The binder covers a patch of a Tsukamurella thiol-disulfide isomerase where several strands meet a helix and the loops beside it. Hydrophobic side chains from the helix and sheet offer a surface to pack against, while the strands and loops also present polar groups for hydrogen bonding. The binder is a 112-residue nanobody (VHH).

Target sequence: MAVITLLTREGCGMCARAHDELTALRAEVPFDYEQVDVDAPGNTELRGEYGDMLPVVLLDGSTHSYWEVDVRRLRADLAT

Starting nanobody: EVQLVESGGGLVQAGGSLRLSCVASGITSSSSIMAWYRQPPGNERDWVATILGDRTFYADSVKGRFTVSRDNAKNTLYLQMNSLEPEDTATYYCWDTAKGIWGQGTLVTVSS

The two are predicted to dock like this:
């Protein structure tokens, strides 16, 4: 089963919207879903790499989109 | 309850090698992004390496000497440590980025 990872931060409005979009998509297409708070104590390298591009969506560990969820493309990629 | 259990630490002479393992146990598998940290005696935990899909990232102090990898079938994270130096002496911890949990740690001592 595919894994979608959302890199996120507290108080990020675009991150909250991305979460809502992914939650809605998950009702249609099954995938494992995890969220990673880039400000958590053990995530300093992720914060350095991605902190200015949030939200970041990873599909099976590969960067899929920055700042947004590309729902159409993500749906197509999950279908294959 | 999910737990991370590190193993493979021990005493090794400078120039030697060790391979650390971190096994995730419990109902759920480890997260897609995992990391290794280390805590030298009397110091803070320092980032060592992160694995994110097929990409790997390393602290400058370990680049070229350490390799992080994982076996998803075994739910196990590895750290291969080569060309060890006394400054690598630390307790090594694995970190699950999404679950926000640490392992118990495994001690690595590198003697000169």
């Amino acid at each position: 089963m595919a894994v979608i990872t959302l890199l996120t931060r507290e108080g990020c409005g675009m991150c909250a919207r991305a979460h809502d979009e992914l939650t809605a998509l998950r009702a249609e297409v099954p995938f494992d879903y995890e969220q990673v708070d880039v400000d958590a104590p053990g995530n300093t390298e992720l914060r350095g790499e991605y902190g200015d591009m949030l939200p970041v969506v990873l599909l099976d560990g590969s960067t899929h989109s920055y700042w947004e969820v590309d729902v159409r493309r993500l749906r197509a990629d999950l279908a294959t | 309850e999910v737990q991370l259990v590190e193993s493979g630490g021990g005493l090794v002479q400078a120039g030697g090698s060790l391979r650390l393992s971190c096994v995730a146990s419990g109902i759920t598998s480890s997260s897609s992004i995992m990391a290794w940290y280390r805590q030298p005696p009397g110091n803070e935990r320092d980032w060592v390496a992160t694995i994110l899909g097929d990409r790997t990232f390393y602290a400058d102090s370990v680049k070229g000497r350490f390799t992080v990898s994982r076996d998803n079938a075994k739910n196990t994270l590895y750290l291969q440590m080569n060309s060890l130096e006394p400054e690598d002496t630390a307790t090594y911890y694995c970190w699950d980025t999404a679950k926000g949990i640490w392992g118990q740690g495994t001690l690595v001592t590198v003697s000169s």

All structures and outcomes here are computed rather than measured, so treat them as plausible but untested. Numbering runs sequentially along each chain and does not follow an antibody scheme.

At the start, S32 in CDR1 hydrogen bonds to target T5 and E34, and its neighbor I33 rests on target L46. In CDR2, L52 lies against target Y50, L58 and G61, and R55 hydrogen bonds to target Y50. CDR3 puts W95 on target G42 and N43, T97 against target V36, N43 and L46, and A98 on target E34. From the framework, Y37 and W102 meet target G42, and W47 meets target E45. Each design below is made from the best one so far, called the parent.

## Design 1: S31Y+A98H

Predicted affinity for the target after S31Y+A98H: greatly reduced. In the parent, S31 in CDR1 only grazes target E34, while A98 in CDR3 packs against it. The mutant has no reliable bound structure. Two rings may be too bulky around that glutamate, but this design cannot separate their effects. The starting nanobody remains the parent.

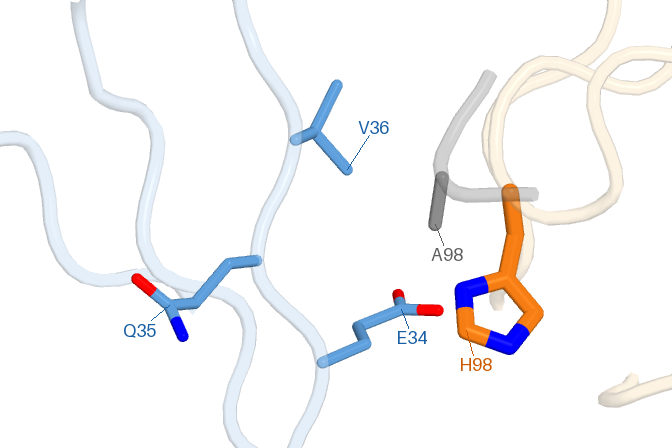
A98H near target E34, Q35 and V36, with the old side chain in gray, the new one in orange and target residues in blue. In every panel, a dashed line is a polar contact in that particular model; the description keeps to bonds found in a majority of the models.

## Design 2: G53A

With G53A in place, the binder is expected to bind the target better. Glycine at this CDR2 position just brushes target D60 and G61, whereas alanine packs against G61. The methyl group may fill a small gap, or it may help by restricting a flexible backbone. G53A is carried forward.

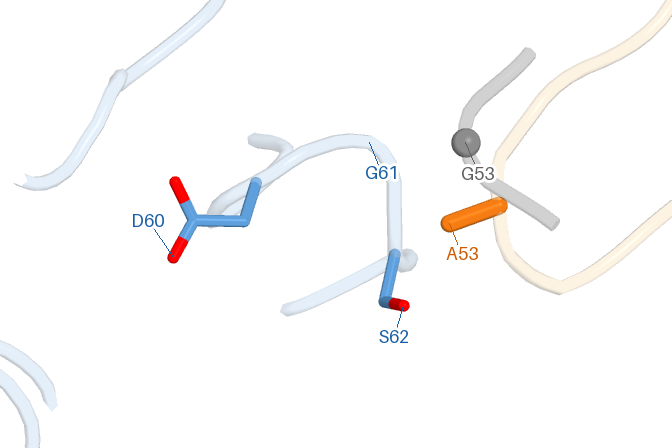
G53A beside target D60, G61 and S62.

## Design 3: I33V+A53N

I33V+A53N, compared with the parent, is predicted to reduce affinity sharply. The parent's I33 contacts target L46 and L58, and its A53 contacts target G61. The mutant cannot be placed with confidence. Valine shortens a hydrophobic contact and asparagine adds polar bulk by the target loop, so either could be responsible. Neither is kept.

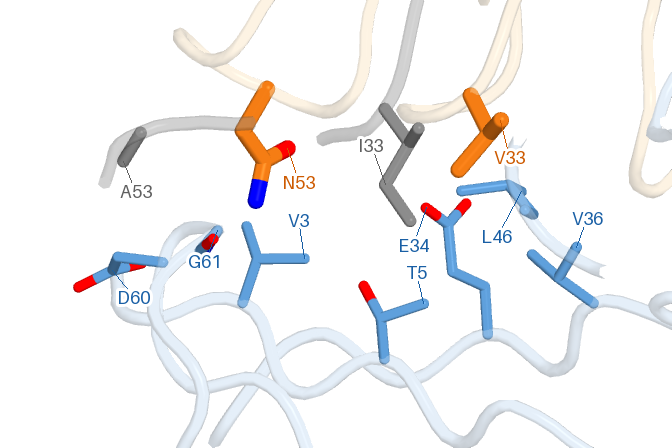
I33V+A53N, with target residues including V36, L46, D60 and G61.

## Design 4: T97R

Modelled affinity after T97R: much lower. In CDR3, T97 sits against target V36 and L46 and makes a backbone hydrogen bond to target N43. Arginine yields no dependable complex, probably because a long, charged side chain fits poorly in this partly hydrophobic spot. The parent is unchanged.

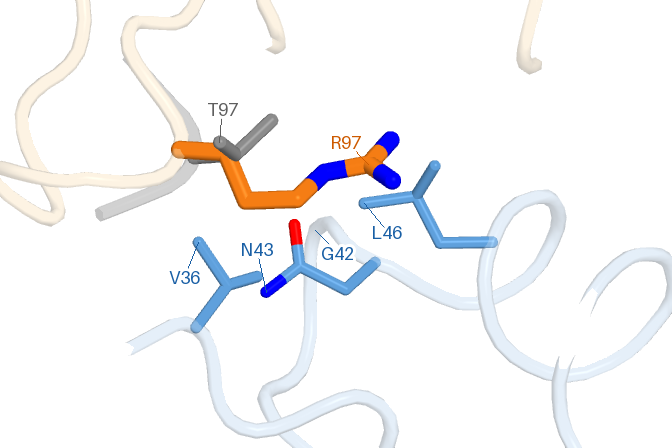
T97R laid onto the parent's pose, near target V36, G42, N43 and L46.

## Design 5: S31K

With S31K in place, predicted binding is far worse. A lysine near target E34, which the binder's S31 only grazes, could in principle form a salt bridge, yet no convincing binding mode emerges. The parent's faint contact does not explain so large a loss. Serine stays.

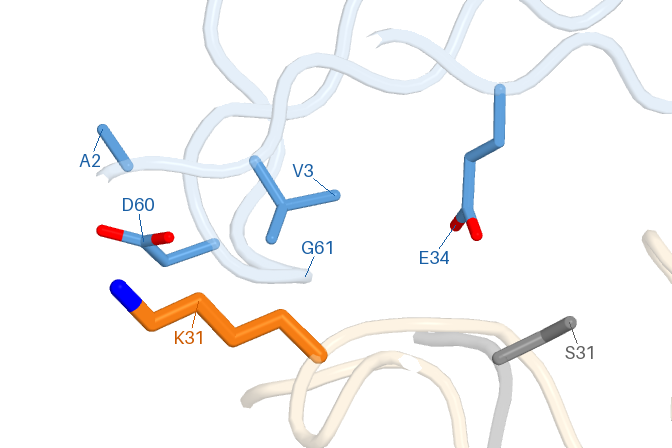
S31K laid onto the parent's pose, with target V3, E34, D60 and G61 among the residues shown.

## Design 6: I33M

I33M is predicted to bind much more weakly than the parent. Isoleucine packs against target L46 and L58, while the methionine variant has no trustworthy placement. Both residues are hydrophobic and similar in size, which suggests that isoleucine's branched, less flexible shape matters here. The mutation is dropped.

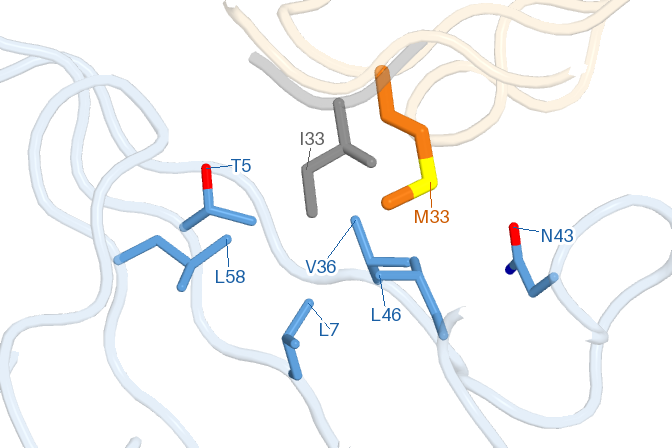
I33M among target T5, L7, V36, N43, L46 and L58.

## Design 7: D54P

Predicted affinity after D54P: improved. Neither residue at this CDR2 position makes a lasting contact with the target, and the binder's A53 actually stops packing against target G61. The contacts therefore do not account for the gain, though a change in loop shape or flexibility might. The parent now carries G53A+D54P.

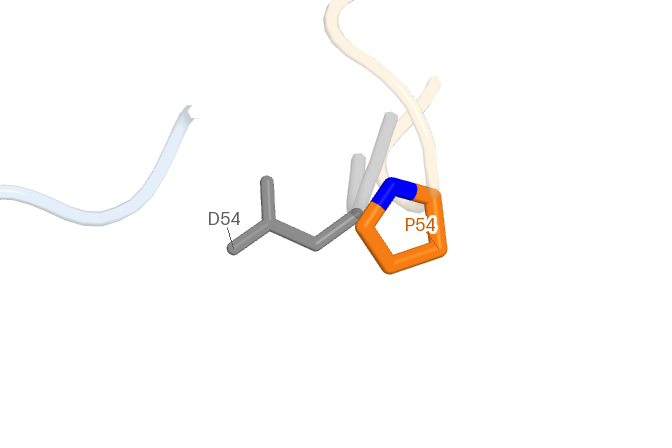
D54P, with the old binder laid onto the new pose and no target residue close enough to draw.

## Design 8: L52W

With L52W in place, the binder is expected to bind far worse. The parent's L52 contacts target L58 and G61. Tryptophan keeps both, reaches target L46 and Y50, and hydrogen bonds to the backbone of target G61. However, the binder's T97 loses its contact with target L46. The large ring may gain its contacts by disturbing the fit elsewhere. Leucine is retained.

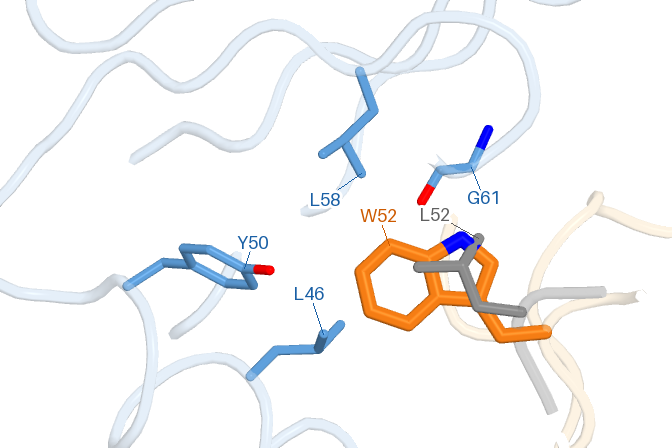
L52W against target L46, Y50, L58 and G61.

## Design 9: S32D

S32D, compared with the parent, is predicted to cut affinity severely. Serine hydrogen bonds to target T5 and E34. Aspartate keeps the backbone bond to E34 and touches target V3, but the side-chain bonds disappear. That loss is a likely cause, perhaps compounded by placing a negative charge beside a glutamate. The parent stands.

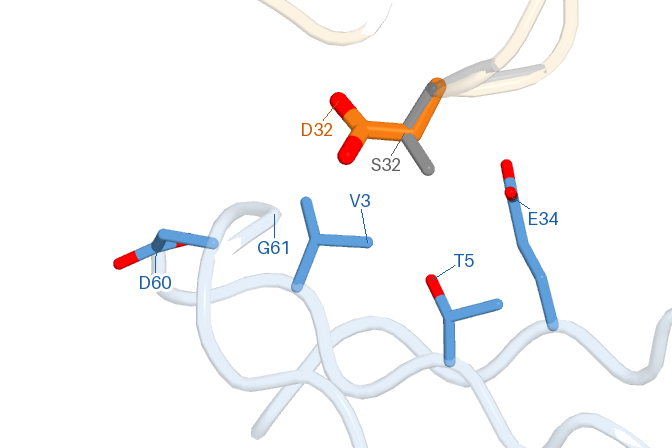
S32D near target V3, T5, E34, D60 and G61.

## Design 10: S32A

Computed affinity after S32A: greatly reduced. Alanine removes the hydroxyl that bonds to target T5 and E34, and no reliable complex is found. Because alanine adds neither bulk nor charge, this result and S32D together point to the hydroxyl as the important feature. The binder keeps S32.

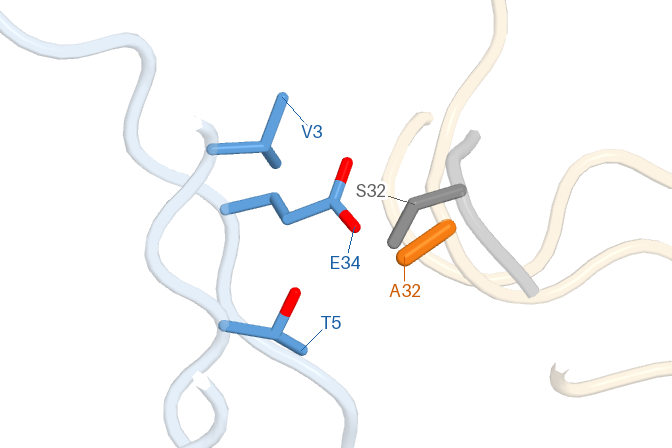
S32A beside target V3, T5 and E34.

## Design 11: A53G

With the reversion A53G in place, predicted binding is worse. In this parent, A53 only brushes target D60. Glycine brushes target D60 and G61, and the binder's T97 regains contact with target V36. Alanine is thus favored even when it hardly meets the target, which makes backbone restraint a likelier explanation than packing. Alanine stays.

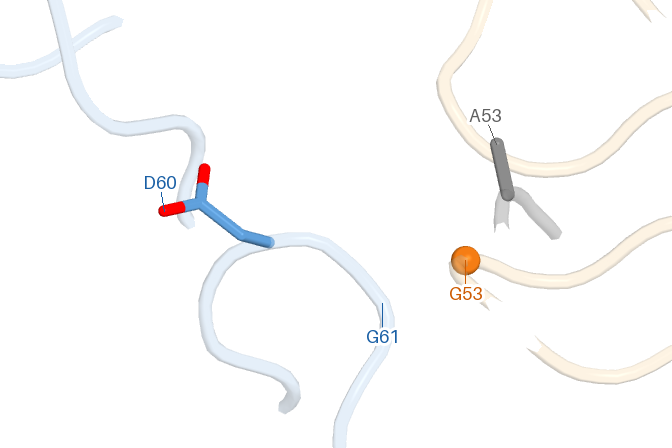
A53G next to target D60 and G61.

## Design 12: I33Y+A98K

I33Y+A98K is predicted to fall far below the parent in affinity. It replaces the side chains that pack against target L46 and E34, respectively, and the mutant cannot be reliably positioned. Crowding is plausible at either site, and any attraction between the lysine and target E34 appears insufficient to compensate. Both mutations are discarded.

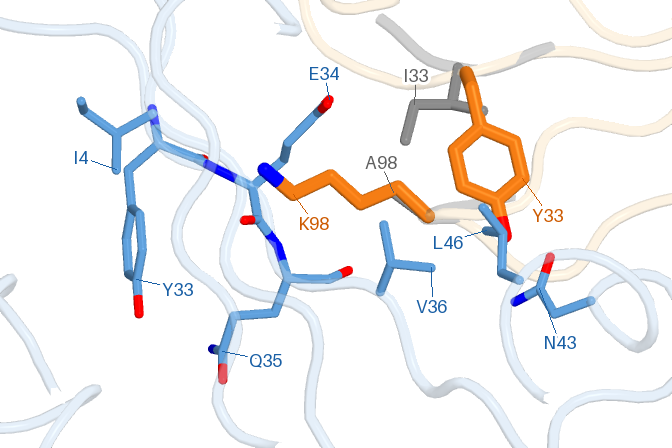
I33Y+A98K laid onto the parent's pose, with target residues including E34, V36, N43 and L46.

## Design 13: A98Q

Predicted affinity after A98Q: reduced. Alanine packs against target E34, and glutamine extends that contact to target V36. Meanwhile, framework W102 loses its contact with target P41. The longer side chain may nudge the binder away from that target loop. The parent keeps alanine.

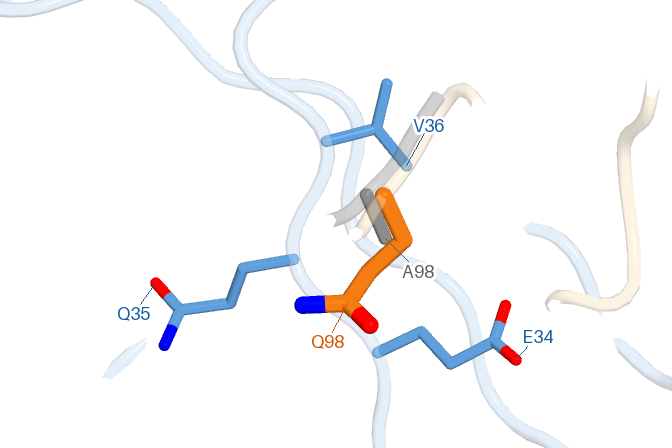
A98Q alongside target E34, Q35 and V36.

## Design 14: S31K+A98L

With S31K+A98L in place, the binder is expected to bind much worse. Both original residues lie by target E34, and the mutant gives no credible bound structure. S31K was already very unfavorable alone, so this says little about leucine at position 98. Neither mutation is carried forward.

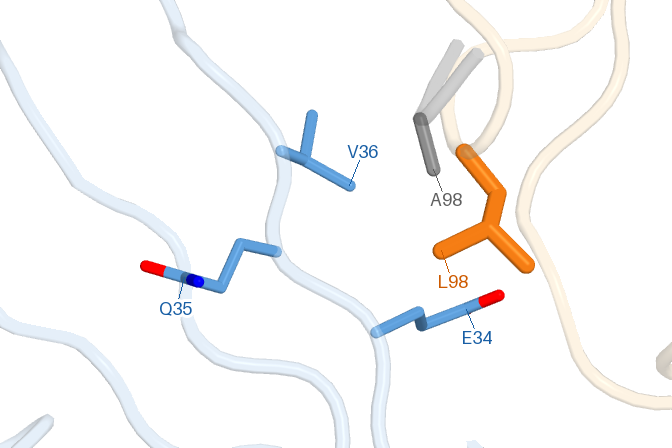
A98L laid onto the parent's pose, near target E34, Q35 and V36.

## Design 15: P54D+T97S

P54D+T97S, compared with the parent, is predicted to enhance affinity. Binder position 54 still makes no stable target contact. At position 97, serine gives up threonine's packing against target L46, keeps the backbone bond to target N43, and adds a side-chain hydrogen bond to that asparagine.

Since P54D undoes the earlier proline, this sequence differs from design 2 only by T97S, and it outranks a parent that had already beaten design 2. That supports a benefit from serine, perhaps because its hydroxyl turns more freely toward target N43. The new parent carries G53A+T97S.

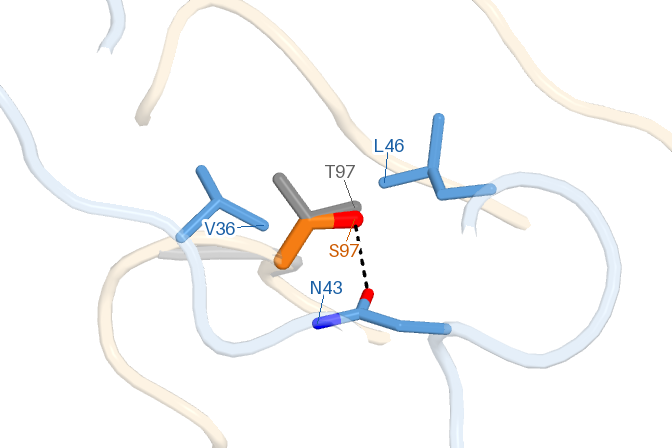
T97S near target V36, N43 and L46.

## Design 16: I33A+S97T

Modelled affinity after I33A+S97T: sharply reduced. Alanine loses isoleucine's contact with target L46 and only grazes target E34. Threonine packs against target L46 again but keeps only the backbone bond to target N43, and the binder's W95 loses contact with target P41. Both mutations probably contribute, though their shares are unknown. The parent is unchanged.

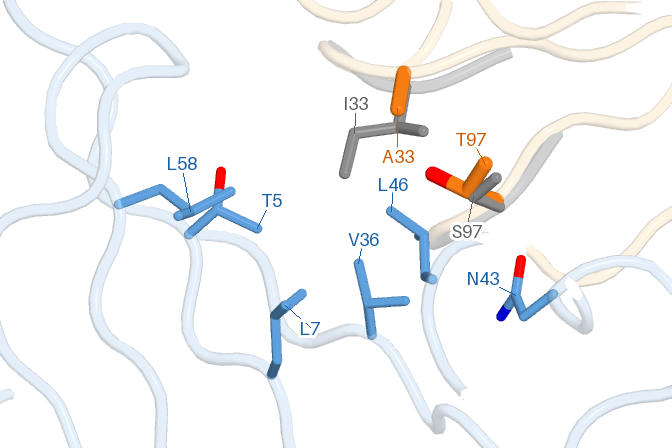
I33A+S97T among target T5, L7, V36, N43, L46 and L58.

## Design 17: S30L

With S30L in place, the binder is predicted to bind better. Neither serine nor leucine at this CDR1 position holds a steady contact with the target, so the contacts leave the gain unexplained. An indirect effect on the loop is possible. S30L is kept.

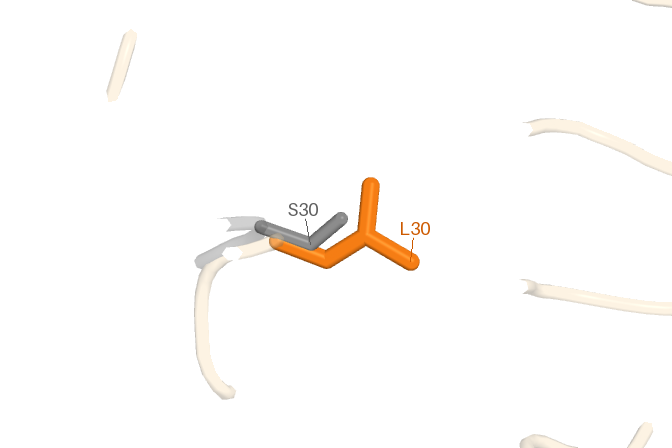
S30L, with no target residue near enough to be drawn.

## The overall best design

Design 17 is the best, carrying S30L+G53A+T97S relative to the start. It is predicted to bind far better than the starting nanobody, and its interface is modelled with confidence.

Final sequence: EVQLVESGGGLVQAGGSLRLSCVASGITSLSSIMAWYRQPPGNERDWVATILADRTFYADSVKGRFTVSRDNAKNTLYLQMNSLEPEDTATYYCWDSAKGIWGQGTLVTVSS

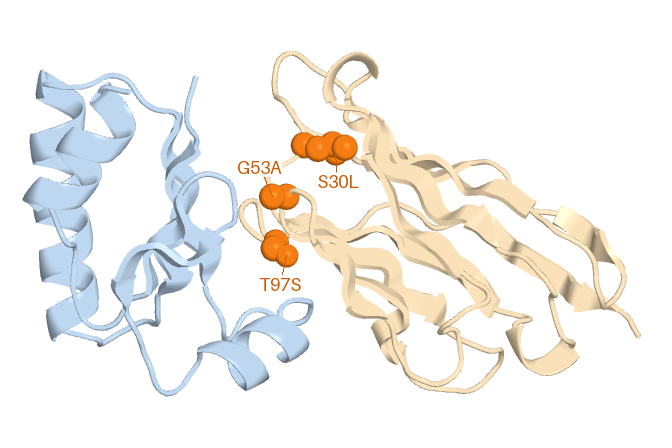
The whole final complex, with the target in pale blue, the binder in pale orange and the side chains changed by S30L+G53A+T97S as orange spheres.

## What this target wants from a binder

The predictions favor small hydroxyl side chains at two polar sites: binder S32 for target T5 and E34, and binder S97 for target N43. On the hydrophobic surface they favor medium-sized, branched residues, with I33 on target L46 and L52 on target L58 and G61. Alanine is the best residue tried at binder position 98, against target E34. Binder A53 and L30 are also favored, apparently through indirect effects.

The binder's aromatic W95, W102 and Y37 cover the target stretch from A40 to T44, while W47 rests on target E45 and R55 bonds to the backbone of target G61. These positions carry much of the modelled interface, but alternatives to them are untested.

The predictions argue against removing the hydroxyl at binder position 32, replacing isoleucine at 33, or putting larger side chains at 31, 52, 97 and 98. Adding lysine near target E34 also fares badly in every design that includes it. Extra local contacts can come with losses elsewhere, so the favored binder keeps these side chains compact and preserves the existing fit.